The target is a helix-hairpin-helix DNA-binding motif class 1 domain-containing protein from Oceanospirillales.

Target sequence: MKIWNTFVKAALLSIMLSAGSAFSADTPQTAVNINNASIEQLEKMNGIGASKAQAIIEYRLQHGNFAKVDDIVKVKGIGPTFLEKNRAWLSVE

Starting nanobody, numbered sequentially along the chain: QVQLQESGGGLVQAGGSLRLSCAVSGITSNIKYRYWYRQAPGKQRELVAIIFLGGSALYADSAKGRFTISRDNTKNTVYLQMDNLKPEDTAVYYCNADHDSTLYWGQGTQVTVSS

Structure prediction before any mutation:
């Protein structure tokens, strides 16, 4: 299989040794902490480009740290559809 | 090896000023984004300011009008000028640099503002 052969090495390194992580089948081992993430780290997420990454940073500057992941919908350009698709990849801690 | 070194912290009376510096070694290219964070005792680390490669900057509301972030690209150094300091500004201040999608952190410098 074309893509599987290329990426199996990276997946074996980090994911298989994470013990007991519930509901990690479709998430990476490391969720993005939206309170610590840099612009470049945010841009790596699907559906986040430079514009949304900057808007997240501006929200953090104006309002402080996000109290919960759901608050990301308060950021300009980010709505409930994005949250629904990405919740498992986001954290506040 | 990438290393960040903060300096310029210390004890200052309320109303006073400090200038923090953060030099980066181990990076030869321009760094697009430089950041200052702070962490007060018992609190989460929070973003204070960011400066872009071109020199434009954004500030936390708590810092606007009192703090100024600047950079000297020839020295790979970012600065935070802090004026009219208040006791609530007491924290460990961290710089960081975003390079090749890796965020590098300094060890922090203590700022203590006495009333």

All structures and outcomes here are computed rather than measured, and real binding may differ.

## Trial 1

Y59R with S101N is predicted to be strongly favorable for binding. In the binder's CDR3, S101 lies against target K44 and hydrogen-bonds through its backbone to target E40. N101 trades these contacts for a hydrogen bond to K44, whose amine suits an amide partner. CDR2 position 59 only grazes target L61 with either side chain, so the CDR3 change is the likelier contributor, though neither is tested alone. This variant becomes the working design.

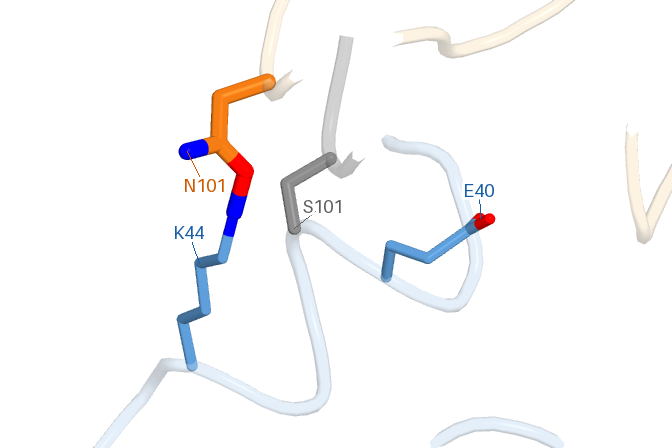
S101N beside target E40 and K44, with the old side chain gray, the new one orange and target residues blue. Throughout, dashed lines are the polar contacts of just the one model drawn; the text counts only contacts that most of the models share.

## Trial 2

Y33S, D98N and N101L, when placed in the working design, leave predicted binding about where it was. In CDR1, S33 exchanges the tyrosine's packing on target I39 and E40 for a hydrogen bond to E40. In CDR3, N98 keeps the hydrogen bond to target S38 while removing a negative charge near E40, and L101 lies along target E40, Q41 and K44. Gains and losses may cancel. The replacements are not kept.

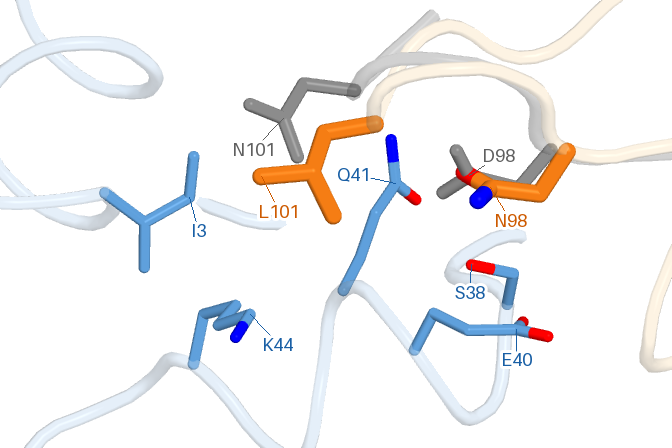
D98N and N101L near target S38, E40, Q41 and K44, with the old binder laid onto the new pose.

## Trial 3

The next variant carries S56K and R59Y, and is expected to bind more weakly than the working design. Both CDR2 residues are peripheral: K56 newly brushes target Q54, and Y59 brushes target L61 as arginine does. Elsewhere, binder L47, D61 and D98 lose their packing on target I57, Q62 and E40, respectively, which suggests an indirect effect on the fit. Neither replacement is retained.

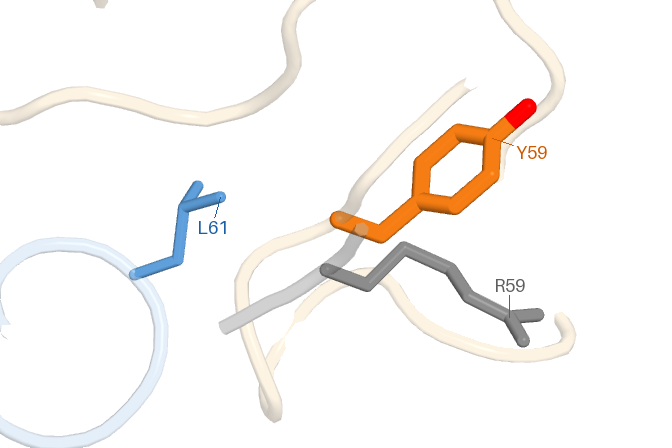
R59Y beside target L61.

## Trial 4

With I50E, L58D, R59K and D98G, predicted binding deteriorates sharply, and no reliable pose emerges. In the working design, CDR2 residues I50 and L58 cover target I39 and L61, and L58 also lies against target E58. Carboxylates here would plausibly be costly to bury, and D58 could repel that glutamate. G98 also removes the side chain that bonds to target S38. The variant is set aside.

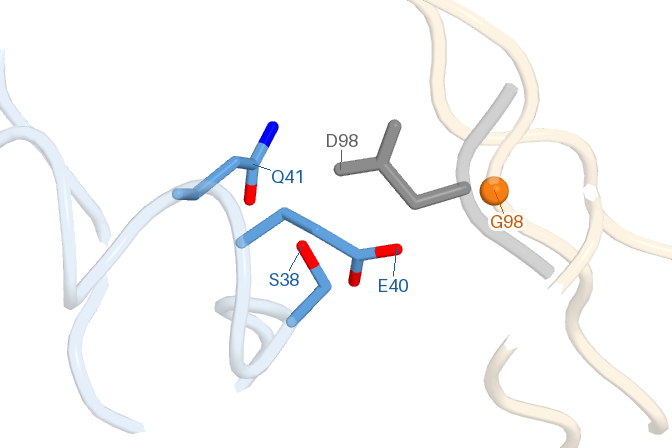
D98G near target S38, E40 and Q41, with the variant laid onto the earlier design's pose.

## Trial 5

R59W with D98N is strongly unfavorable in the prediction, leaving the binder's position uncertain. N98 preserves the bond to target S38 in trial 2, so suspicion falls on the bulky tryptophan near target L61. However, N98 has different companions in that trial and may depend on them. The working design stands.

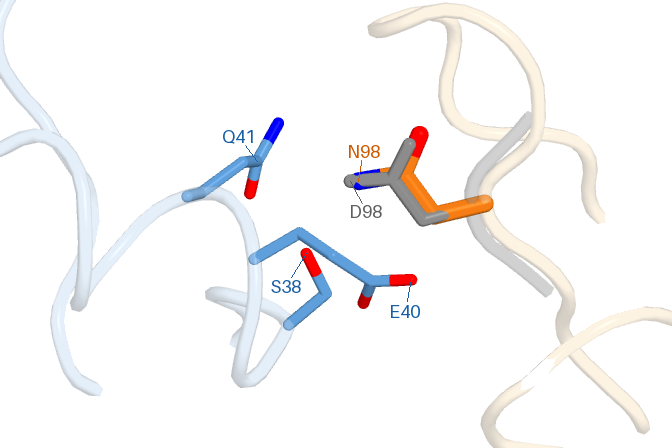
D98N near target S38, E40 and Q41, with the variant laid onto the earlier design's pose.

## Trial 6

Placing I50K, D98E and L103M in the working design greatly weakens modelled binding, and the complex has no dependable arrangement. K50 would put a charge where isoleucine meets nonpolar target I39. E98 lengthens an acid already close to target E40, while M103 alters the CDR3 residue resting on target Q41. The first two look the more disruptive, but their effects cannot be separated. None is kept.

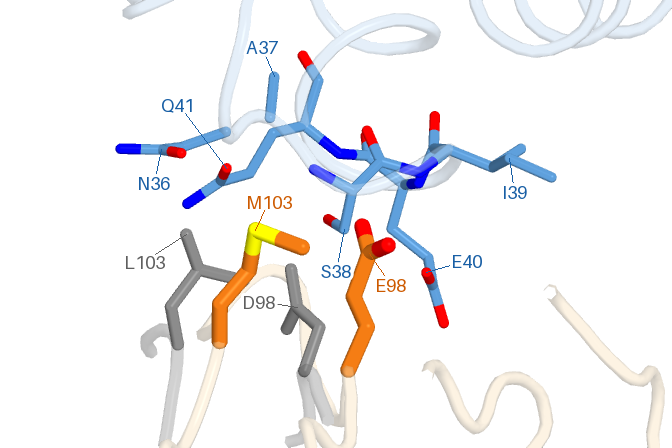
D98E and L103M near target S38, E40 and Q41, with the variant laid onto the earlier design's pose.

## Trial 7

A binder with F52Y, L58I, D98Y and N101R is predicted to bind far more weakly than the working design. No pose is trustworthy, so the old contacts are the only guide. A large ring at 98 may not fit against target S38 and E40, and R101 would bring positive charge toward target K44. The milder CDR2 replacements, near target Q54 and L61, could also contribute. All four are discarded.

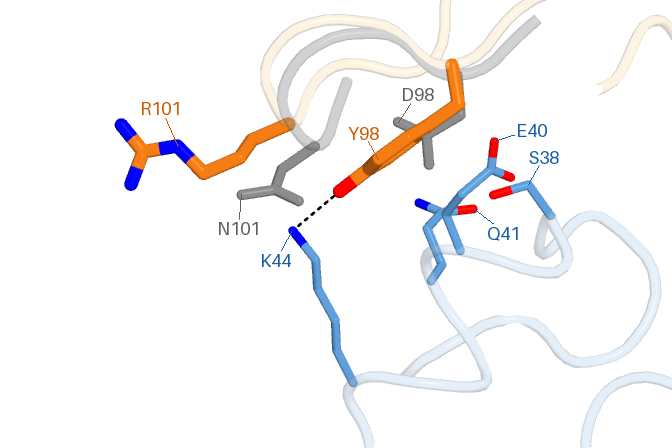
D98Y and N101R with target S38, E40, Q41 and K44.

## Trial 8

With R59Y, D98A and N101R, computed binding falls steeply. A98 cannot make the aspartate's hydrogen bond to target S38 and retains only faint contact with S38 and E40. R101 packs against target K44, putting like charges together where asparagine makes a hydrogen bond. Both changes plausibly hurt, whereas Y59 still just grazes target L61. The working design is unchanged.

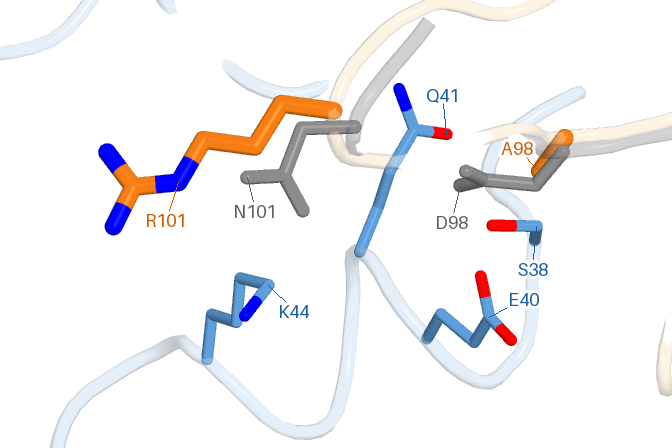
D98A and N101R beside target S38, E40, Q41 and K44.

## Trial 9

The combination of T28I, N101A and L103N is predicted to be favorable. A101 hydrogen-bonds to target K44 through its own backbone, so an amide side chain appears unnecessary there. N103 packs on target Q41 as leucine does, and may better suit this polar surface. CDR1 position 28 makes no lasting target contact before or after. The contacts do not show which replacement matters most, and all three enter the working design.

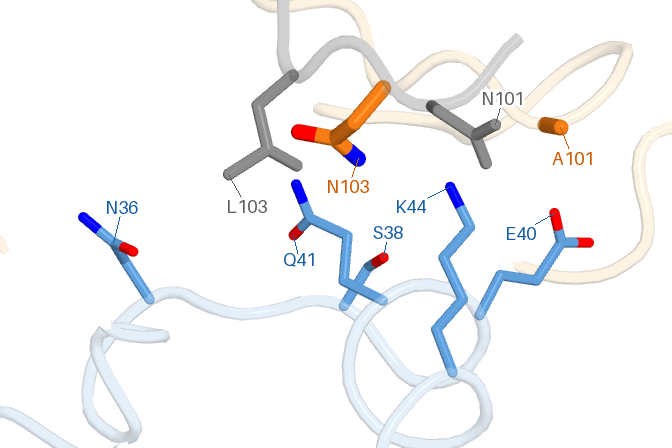
L103N and N101A near target S38, Q41 and K44.

## Trial 10

R34M, S56K, R59Y and H99V, when placed in the working design, shift predicted binding favorably. Neither CDR1 position 34 nor CDR3 position 99 steadily touches the target, while K56 and Y59 only skim target Q54 and L61. Yet binder A101 gains a backbone hydrogen bond to target E40, and binder N103 now packs on target S38.

S56K and R59Y are unfavorable together in trial 3, so the difference presumably involves M34, V99 or the background inherited from trial 9, perhaps through the shape of CDR3. All four replacements are carried forward.

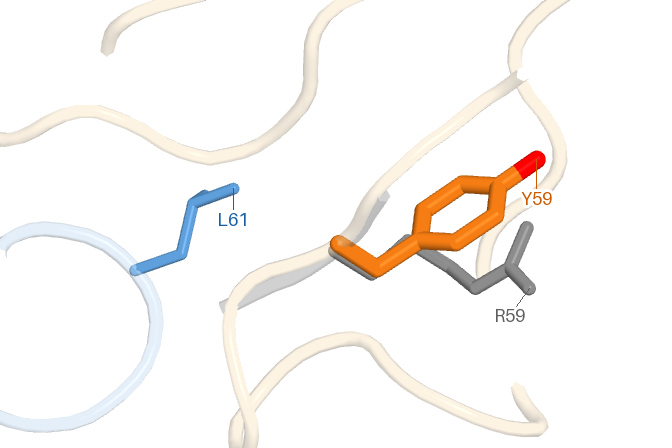
R59Y beside target L61.

## Trial 11

This variant carries Y35H, F52Y and D98G, and is expected to bind much more weakly than the working design. In CDR1, the shorter H35 still packs on target S38 but loses the tyrosine's hydrogen bond to the backbone of target I39. G98 gives up the bond to S38, and Y52 only brushes target I39 and Q54. Binder A101 also loses both backbone bonds. This thinning of the polar network probably explains the decline, and the variant is dropped.

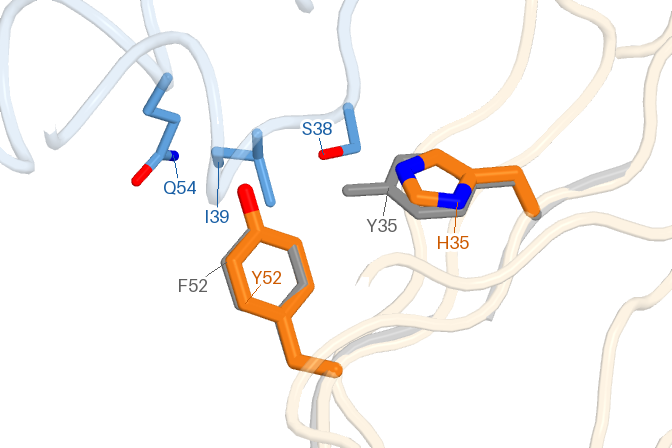
Y35H and F52Y near target S38, I39 and Q54, with the old binder laid onto the new pose.

## Trial 12

With Y33F, Y35V and A101P, predicted binding deteriorates severely, and no credible pose is found. F33 retains a ring that could cover target I39, but V35 has no hydroxyl to bond to that residue's backbone. Proline lacks a backbone NH and restricts the loop, so P101 could disturb the bonds to target E40 and K44. The working design stays.

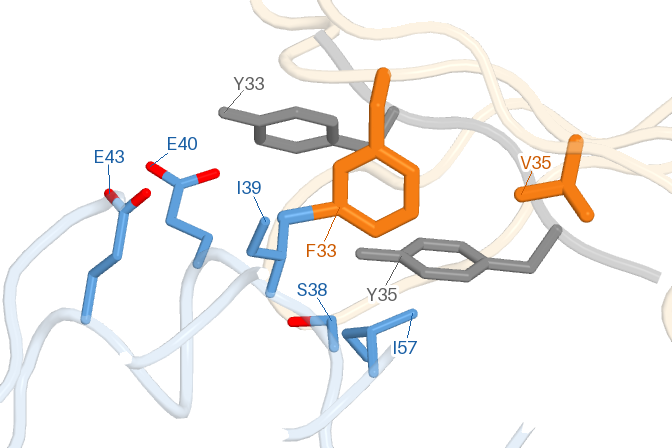
Y33F and Y35V with target S38, I39 and E40.

## Trial 13

The set I50T, F52S, L58V and D98S is predicted to be unfavorable. All three CDR2 side chains shrink: T50 no longer packs on target I39 and only grazes target I57, S52 leaves target Q54, and V58 keeps target L61 but loses target E58. S98 preserves the hydrogen bond to target S38. Reduced CDR2 packing is a likely cause, although binder A101 also trades its two backbone bonds for one to target Q41. These replacements are not adopted.

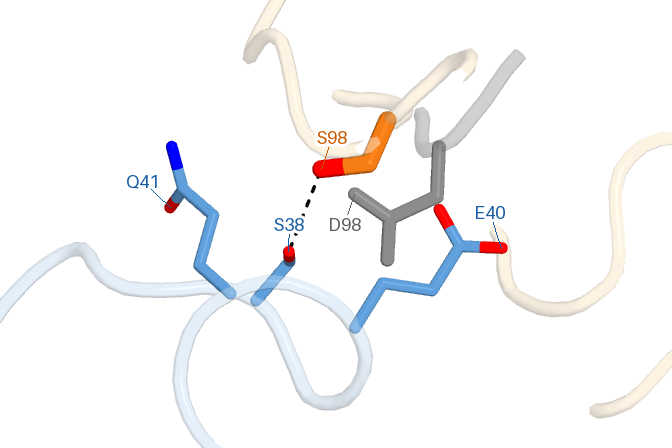
D98S near target S38, E40 and Q41, with the old binder laid onto the new pose.

## Trial 14

Y59R, D98E and N103S, introduced into the working design, greatly weaken modelled binding. E98 still bonds to target S38 and remains near the like charge of target E40, but packs on S38 and Q41 instead of E40. S103 loses most of the asparagine's packing, and R59 merely skims target L61. CDR2 contacts with target Q54, I57 and E58 also fall away, suggesting that the S38 bond alone cannot secure the fit. None is retained.

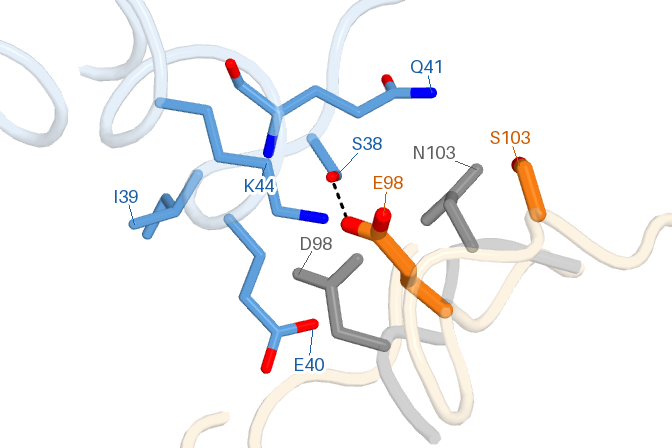
D98E and N103S beside target S38, E40 and Q41.

## Trial 15

A binder with F52Y, A101G and N103K is predicted to bind far more weakly than the working design. G101 loses the backbone bonds to target E40 and K44, perhaps because glycine loosens the loop. K103 reaches the backbone of target N36 but no longer packs on target S38. As in trial 11, Y52 makes only slight contact where phenylalanine packs on target Q54. The variant is set aside.

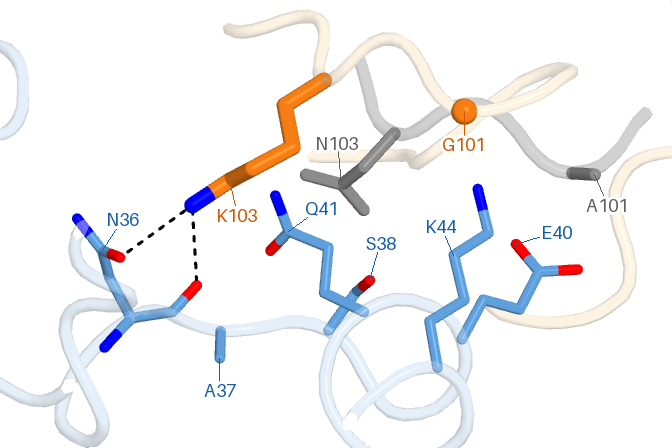
N103K and A101G near target N36, S38, E40 and K44.

## Trial 16

With I28T, K56S, A101S and N103L, all returns to starting residues, computed binding drops sharply. S101 makes a hydrogen bond to target K44 in place of alanine's two backbone bonds, and L103 keeps target Q41 but loses target S38. S56 gives up a faint touch on target Q54, and position 28 remains out of contact. The result supports A101 and N103 without isolating either, and the working design is retained.

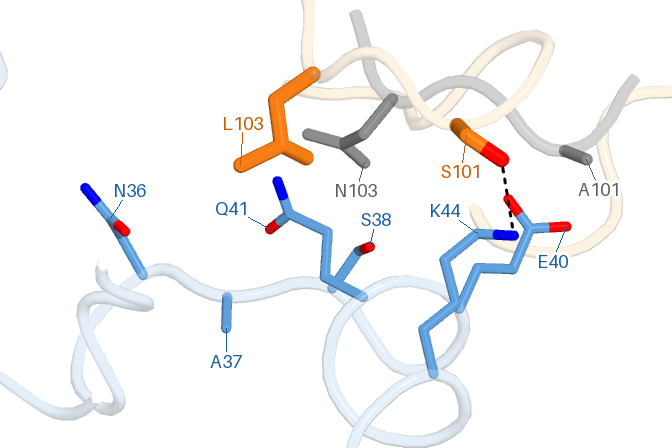
N103L and A101S near target S38, E40, Q41 and K44.

## The resulting design

The best design comes from trial 10 and differs from the start by T28I, R34M, S56K, H99V, S101A and L103N. It is predicted to bind far better, with a confidently modelled interface.

Final sequence: QVQLQESGGGLVQAGGSLRLSCAVSGIISNIKYMYWYRQAPGKQRELVAIIFLGGKALYADSAKGRFTISRDNTKNTVYLQMDNLKPEDTAVYYCNADVDATNYWGQGTQVTVSS

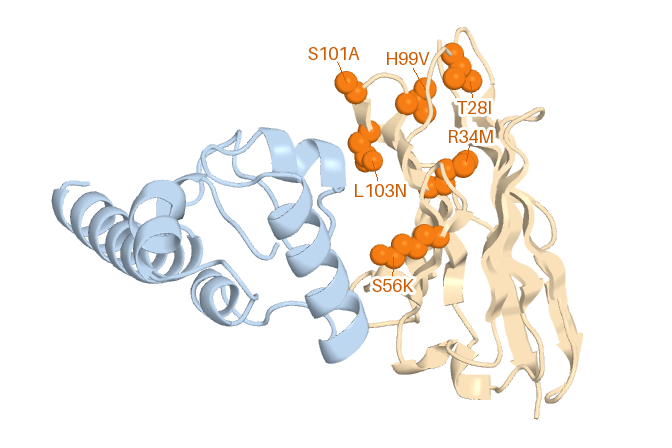
The whole final complex, with the target pale blue, the binder pale orange and side chains that differ from the start as orange spheres.

## What the target favors

The predictions favor nonpolar cover for target I39, I57 and L61, supplied by binder Y33, L47, I50 and L58, with F52 against target Q54. In the binder's framework, Y37 bonds to target N36 and R60, Q44 and R45 bond to target N65, and W105 packs on N36, although no trial varies these residues.

The target stretch from S38 to K44 appears to want well-placed polar partners. The favored binder has tyrosine at 35 for the I39 backbone and a short hydrogen-bonding side chain at 98 for S38, with aspartate retained despite nearby E40. It pairs alanine at 101, whose backbone reaches E40 and K44, with asparagine at 103 against S38 and Q41.

The predictions argue against charged or smaller residues in the CDR2 patch, tyrosine at 52, loss of the hydroxyl at 35, a longer or nonbonding residue at 98, and arginine, glycine or proline at 101. Because every trial combines replacements, these preferences remain inferences, and residues outside the interface may influence them.